User: The target is a methylase from Bacillota.

Target sequence: MKWRQVFMSEPYNRKKAVEYAIRYGSHPNPEYVYYQGNDCTNFVSQCLRAGGAKNHYHPTHPWWYQNGKSSICWAVAASLYWYIRTVTQEKGFGIKAKTVSIKGDDLFNASIADLLEAGDIIQYRNNQNRIQHSAIITGFVSKGGIKEPLVSQHTFEAVNIPWRKNFKETIFHHIISIN

Starting minibinder: MSEAIREYKELMKRGGRSYEEFISVLKKLMDDGNDPKYPVEVAKILQEMVSQGSVTMEDVLKYRR

This is the structural model for those sequences.
């Protein structure tokens, strides 16, 4: 019972994910590969791992880190996006989320703010329609009566900066479950 | 659109494949973007190319920009 329930149903540990993001947002964790100039999604995947997400050898969208190497869905922003979207539509193991998107940073509102918690993920789509950047929510500030996310990220390395960026589209993933 | 996917499959049937040929395919897969209509096949091809050493993870990440 205890081994099985802890292993099979452990909730996403948002505190550990956020602590990891703050600890390593300013410089890389040497226990993981570092992709110079392109580390944003690798970093976010490490935060999810610190929050308890385990390797997923999914038949089409594997998300894993092992032996100093990562899968595509671990390291590539668009591929992480499709891992989450695919797994969310399935029963069983994996990182599942409620995903909401807005053009640019316009139309951010109380409904989206109320959905989000520390440890949730934000991704950004550029003008070429590619999902180019990933960041993790590590805090909030109040602005005009609405809570605004603060993110931590790599590429560039930063802790607790504003979420708003000059991208075509912003994608919010509220993590529902892991494993 | 399956042109990049078709090119990859033809490349995998040939002998004497070069790094430059795999990079050409990689660029076309990335230019198709992250459109929902390709997510399964593109993810599989990217993982295969990296796993077999035809391109590096750094190559994949470079052409995401």
């Amino acid at each position: 019972m205890k081994w099985r329930q802890v292993f099979m149903s452990e909730p996403y540990n948002r505190k550990k994910a956020v602590e990891y993001a703050i600890r390593y947002g300013s410089h890389p964790n040497p226990e993981y590969v570092y992709y110079q100039g392109n580390d944003c999604t690798n970093f976010v995947s490490q935060c999810l791992r610190a929050g308890g997400a385990k390797n997923h050898y999914h038949p089409t969208h594997p998300w894993w880190y092992q032996n100093g190497k990562s899968s595509i869905c671990w390291a590539v922003a668009a591929s992480l996006y499709w891992y989450i979207r695919t797994v969310t539509q399935e029963k069983g193991f994996g990182i599942k989320a409620k995903t909401v998107s807005i053009k640019g940073d316009d139309l951010f509102n109380a409904s989206i703010a109320d959905l989000l918690e520390a440890g949730d993920i934000i991704q950004y789509r550029n003008n070429q329609n590619r999902i180019q950047h990933s960041a993790i929510i590590t805090g909030f500030v109040s602005k005009g009566g609405i809570k605004e996310p603060l993110v931590s990220q790599h590429t560039f390395e930063a802790v607790n900066i504003p979420w708003r960026k000059n991208f075509k589209e912003t994608i919010f993933h509220h993590i529902i479950s892991i494993n | 659109m399956s042109e990049a996917i078709r090119e990859y499959k033809e490349l995998m049937k040939r002998g004497g494949r070069s790094y430059e040929e795999f990079i050409s395919v990689l660029k076309k897969l990335m230019d198709d973007g992250n459109d929902p209509k390709y997510p399964v096949e593109v993810a599989k091809i990217l993982q295969e190319m990296v796993s077999q050493g035809s391109v590096t993870m750094e190559d994949v990440l470079k052409y995401r920009r």

Reply: Each effect rests on how a prediction rates the interface, so structures and outcomes alike are computed, not measured.

User: What do Gln47Tyr and Arg64Met do to the binder?

Reply: Gln47 lies against target Pro62, Ser71 and Ile72 and hydrogen-bonds to Ile72's backbone, while Arg64 touches target Val76. The variant scores below the start, with no reliable placement. Losing that hydrogen bond may contribute, but the substitutions are not separated.

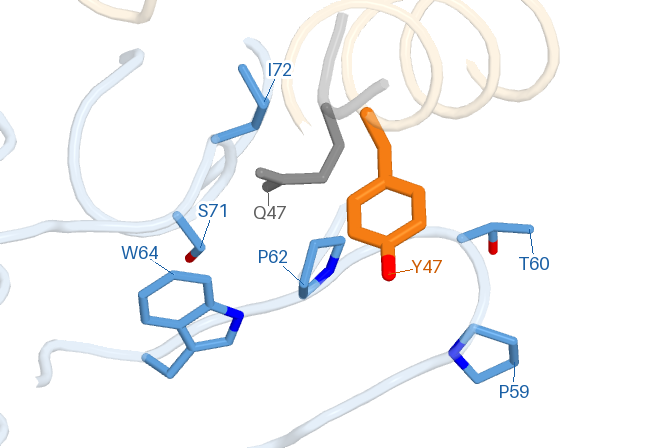
Gln47Tyr, with the old side chain gray, the new orange, and target residues including Pro62 and Ile72 blue. The close-ups each come from a single predicted structure, whose polar contacts are dashed; some don't hold up in repeat predictions, and the text doesn't count them.

User: And Val60Ile?

Reply: Val60, in helix 4, rests on target Ile72. Predicted binding is essentially unchanged. Isoleucine only grazes target Ile72 and Val76, so its extra carbon seems to add little.

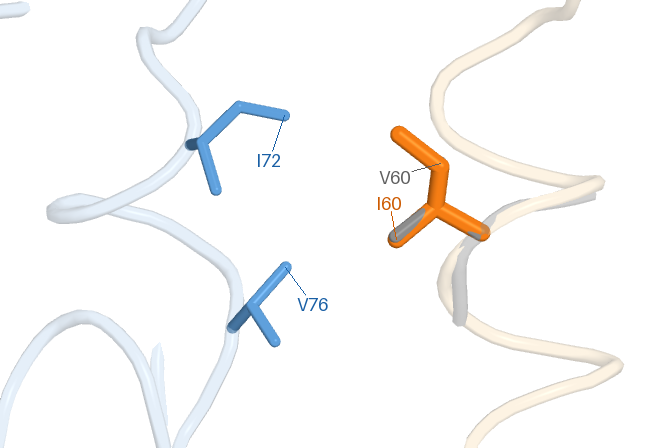
Val60Ile beside target Ile72 and Val76.

User: What about Asn34Tyr?

Reply: Asn34, in helix 2, brushes target Asn129. This variant scores about level with the start. Tyrosine meets target Ala78 and hydrogen-bonds to Ser79, contacts that bring no evident benefit.

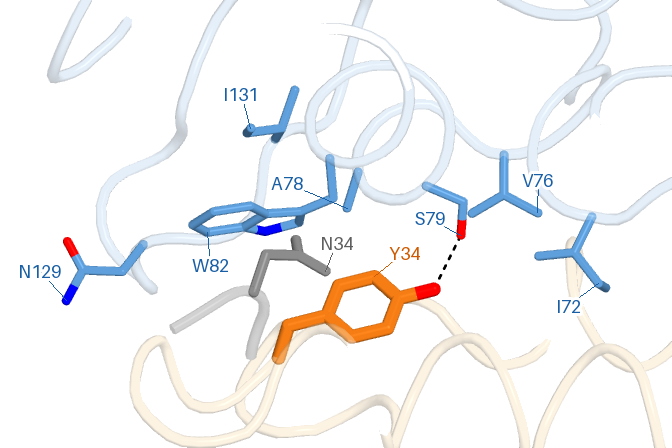
Asn34Tyr near target Ala78, Ser79 and Asn129.

User: How does Leu61Pro fare?

Reply: Leu61 nestles against target Tyr35, Asn38 and Val76. The variant is predicted to bind far more weakly. Its placement is uncertain; proline probably disrupts helix 4 while removing leucine's packing.

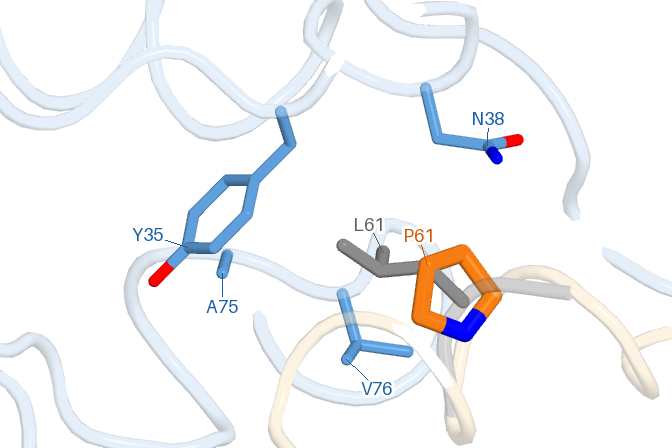
Leu61Pro overlaid on the earlier pose, with target Tyr35, Asn38 and Val76.

User: What about Val40Ala with Arg65Gln?

Reply: Val40, in helix 3, touches target Thr60 and His61, and Arg65's backbone hydrogen-bonds to target Arg130. The pair is predicted to improve binding and becomes the running best. Ala40 keeps the Thr60 contact, while Gln65 skims target Ala78 and Ile131. Less bulk at 40 or less positive charge near Arg130 could be responsible.

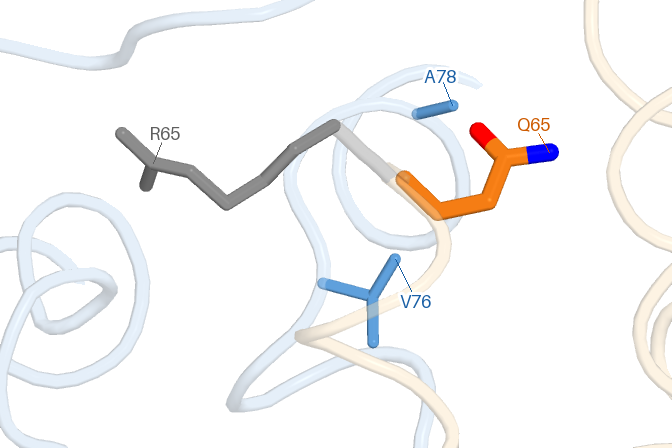
Arg65Gln near target Val76 and Ala78, with the old binder overlaid on the new pose.

User: From there, Asp31Glu with Gln47Asn?

Reply: Asp31, in helix 2, forms a salt bridge with target Arg130, and Gln47 bonds to the backbone of target Ile72. This is a poorer predicted binder, without a dependable pose. Asparagine may be too short for its partner, or glutamate too long.

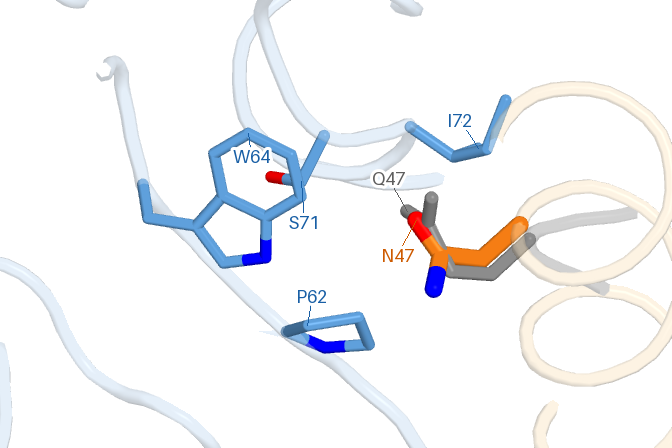
Gln47Asn beside target Pro62, Ser71 and Ile72.

User: And Arg64Ser?

Reply: In the running best, Arg64, in the binder's tail, lightly touches target Arg130 and Gln132. The variant scores far above it and takes its place. Serine only brushes target Val76 and Arg130, so the gain plausibly comes from removing a bulky positive side chain near another arginine.

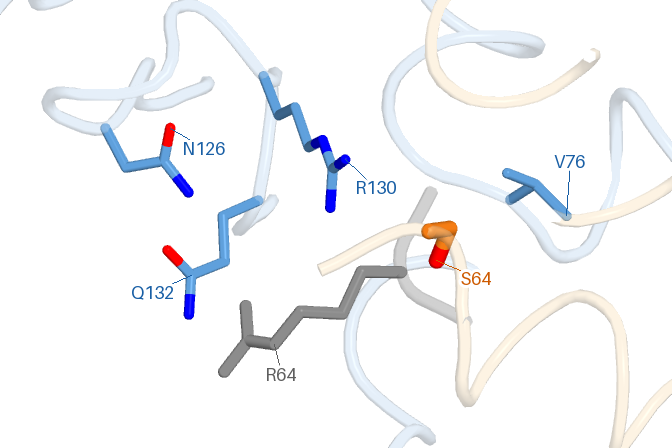
Arg64Ser among target Val76, Arg130 and Gln132.

User: What does Met57Arg do?

Reply: Met57, in helix 4, sits against target Tyr35, Ile72 and Ala75. The substitution is predicted to impair binding severely. No reliable pose emerges, but this largely nonpolar patch probably accommodates charge badly.

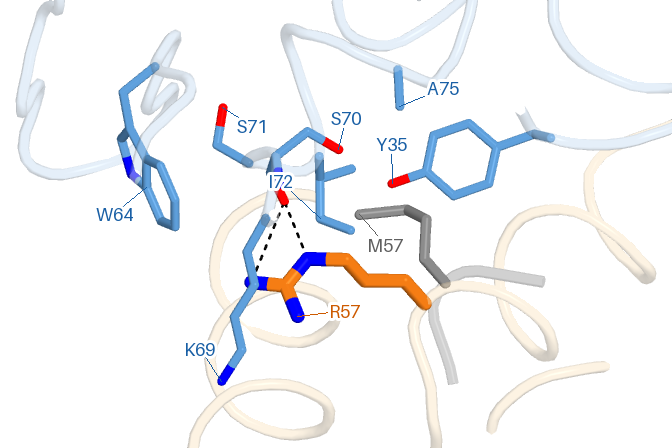
Met57Arg near target Tyr35, Ile72 and Ala75.

User: How about Leu46Phe with Val60Leu?

Reply: Leu46, in helix 3, and Val60 both lean on target Ile72. The variant scores far below the running best. Phe46 keeps that contact, while Leu60 scarcely makes it. Larger side chains may fit poorly around Ile72, though either substitution could be at fault.

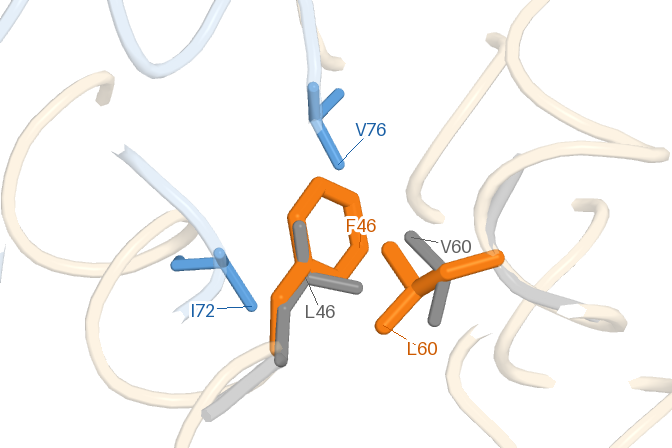
Leu46Phe and Val60Leu with target Ile72 and Val76.

User: And Leu61Thr with Gln65Leu?

Reply: Leu61 covers target Tyr35, Asn38 and Val76, and Gln65 now hydrogen-bonds to target Asn38 and, through its backbone, Arg130. Predicted binding is much weaker. Thr61 loses Val76, Leu65 merely rests against Asn38, and binder Met57 leaves target Ala75. New hydrogen bonds to Asn38, from binder Ser64 and Thr61's backbone, apparently cannot compensate.

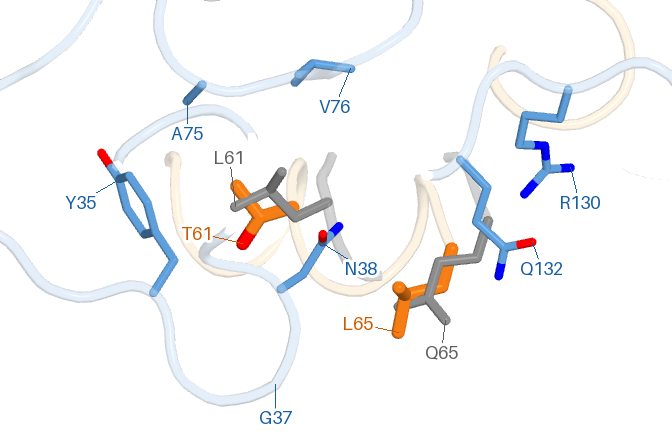
Leu61Thr and Gln65Leu among target Tyr35, Asn38, Val76 and Arg130.

User: What about Asp31Glu with Ala40Ser?

Reply: Asp31 pairs with target Arg130, and Ala40 touches target Thr60. Together the substitutions score below the running best. Ser40 retains its contact, whereas Glu31 only grazes Arg130. The lost salt bridge is the likelier cause, suggesting that geometry matters alongside charge, though serine may contribute.

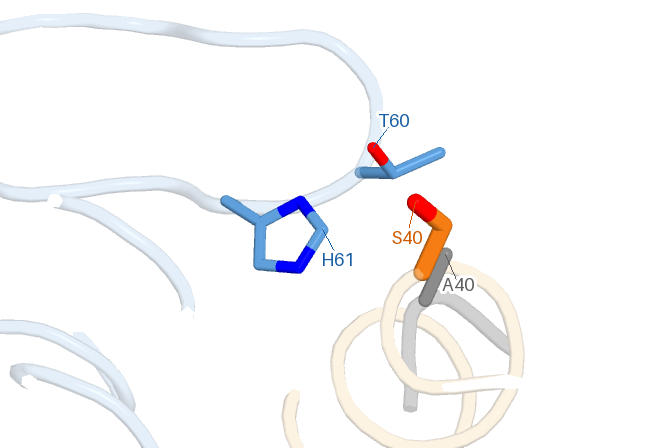
Ala40Ser beside target Thr60 and His61.

User: And Met57Glu?

Reply: Met57 occupies the patch formed by target Tyr35, Ile72 and Ala75. This is a far poorer predicted binder, with no trustworthy placement. Since both charges fare badly here, the patch seems to need a nonpolar partner.

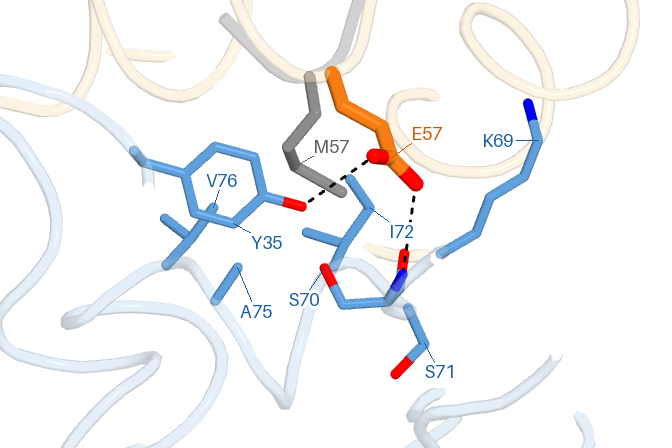
Met57Glu near target Tyr35, Ile72 and Ala75.

User: What happens with Asp31Glu and Leu61Ala?

Reply: Asp31 supplies the salt bridge to target Arg130, and Leu61 contacts target Tyr35, Asn38 and Val76. The pair is predicted to impair binding greatly, leaving the pose unresolved. Alanine probably leaves leucine's space unfilled, although its effect is not isolated.

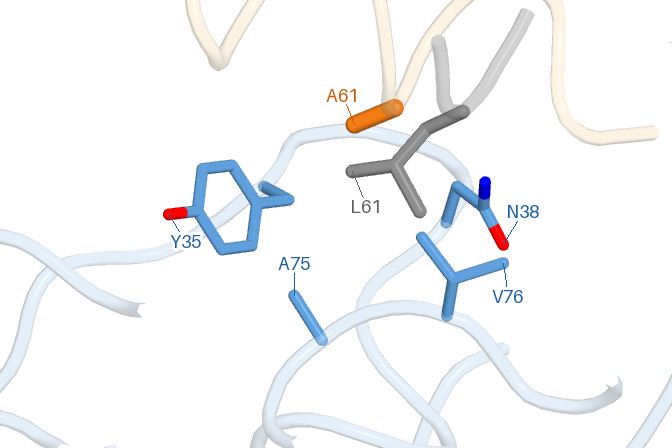
Leu61Ala with target Tyr35, Asn38 and Val76.

User: How about Gly33Ile with Ser64Gln?

Reply: Gly33, in helix 2, makes faint contact with target Trp82, as Ser64 does with target Val76 and Arg130. The variant is predicted to bind more tightly and becomes the running best. Ile33 lies against target Ala78 and Ser79, its backbone hydrogen-bonding to Trp82, and Gln64 bonds to the backbone of target Ala77. Binder Asn34 also settles against target Asn129 and bonds to Ile131's backbone. Added packing and longer polar reach may both help.

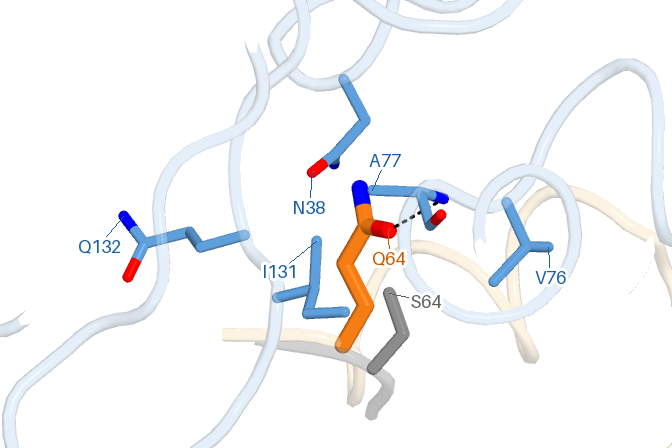
Ser64Gln near target Val76, Ala77 and Ile131.

User: And Met57Leu?

Reply: Met57 here touches target Tyr35, Ser71, Ile72 and Ala75. The variant scores below the running best. Leucine keeps Tyr35 and Ala75 and adds target Ser70, but loses Ser71 and Ile72. Although binder Ala43 and Val50 gain contacts with target His61 and Ile72 respectively, methionine's longer, flexible chain seems to fit better.

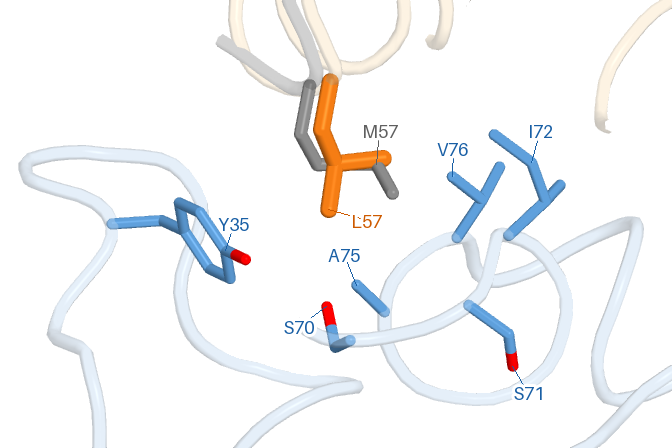
Met57Leu among target Tyr35, Ser70, Ile72 and Ala75.

User: What does Ala43Asn do?

Reply: Ala43, in helix 3, hardly reaches target Thr60, His61 and Ile72. The variant is a better predicted binder and becomes the running best. Asparagine hydrogen-bonds to target His61 and Ser79 and fits against Ile72, probably filling a gap whose polar edges suit an amide.

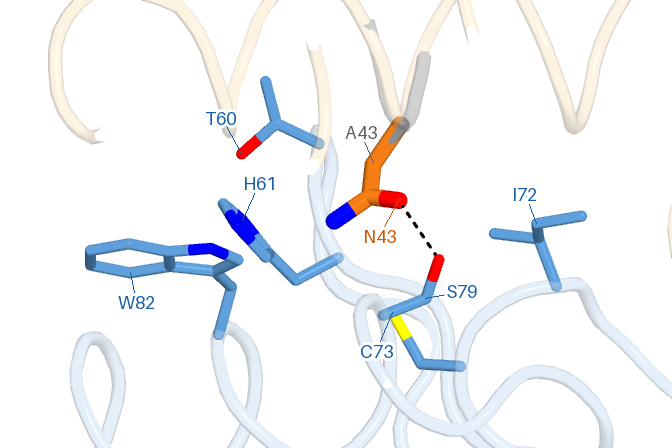
Ala43Asn with target His61, Ile72 and Ser79.

User: And Gln65Thr?

Reply: Gln65 hydrogen-bonds to target Asn38 and Arg130 and touches Gln132. Predicted binding stays about the same, so glutamine remains. Threonine keeps only the Gln132 contact, suggesting that these terminal hydrogen bonds contribute little.

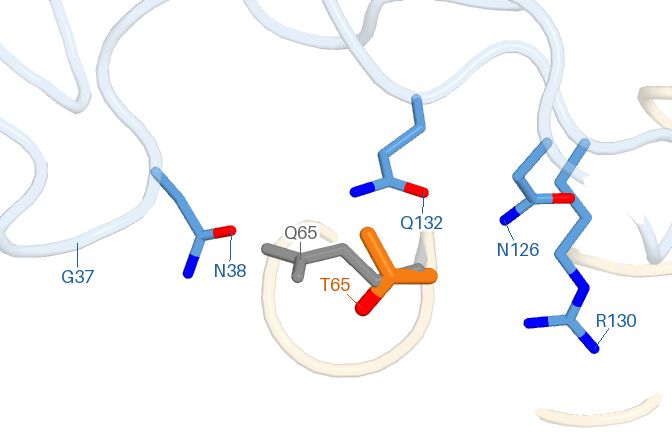
Gln65Thr near target Asn38, Arg130 and Gln132.

User: What about Ala40Glu with Glu58Trp?

Reply: Ala40 meets target Thr60, and Glu58, in helix 4, meets target Tyr35. The variant scores roughly level with the running best and is not carried forward. Glu40 adds target His61 and Trp58 adds target Tyr34. These contacts may matter little, or the two effects may cancel.

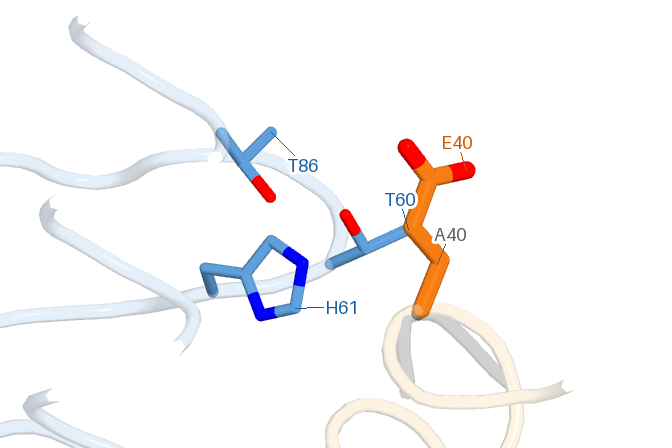
Ala40Glu beside target Thr60, His61 and Thr86.

User: Which design is best overall?

Reply: The one carrying Gly33Ile, Val40Ala, Ala43Asn, Arg64Gln and Arg65Gln. It scores far above the start, and its interface is confidently predicted.

Its sequence: MSEAIREYKELMKRGGRSYEEFISVLKKLMDDINDPKYPAEVNKILQEMVSQGSVTMEDVLKYQQ

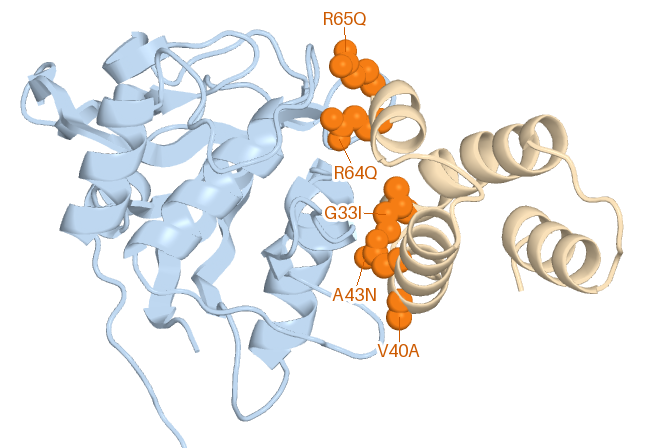
The whole complex, target pale blue and binder pale orange, with side chains that differ from the start as orange spheres.

User: What does this target want from a binder?

Reply: The predictions favor a nonpolar center, with binder Met57 and Leu61 against target Tyr35, Ile72, Ala75 and Val76, and aliphatic residues at binder positions 46 and 60 flanking Ile72.

Around it, they favor polar side chains of suitable reach: Asn43 for target His61 and Ser79 and, judging only from paired substitutions, Gln47 for the backbone of target Ile72 and Asp31 for target Arg130. Ile33, against target Ala78 and Trp82, is favored together with Gln64, which reaches the backbone of target Ala77. Binder positions 34, 40, 58 and 65 appear more tolerant.

They disfavor charge at binder position 57 and, less strongly, leucine there, along with proline at 61 and arginine at 64. Smaller residues at 61 are probably also best avoided, as is enlarging 46 and 60 together.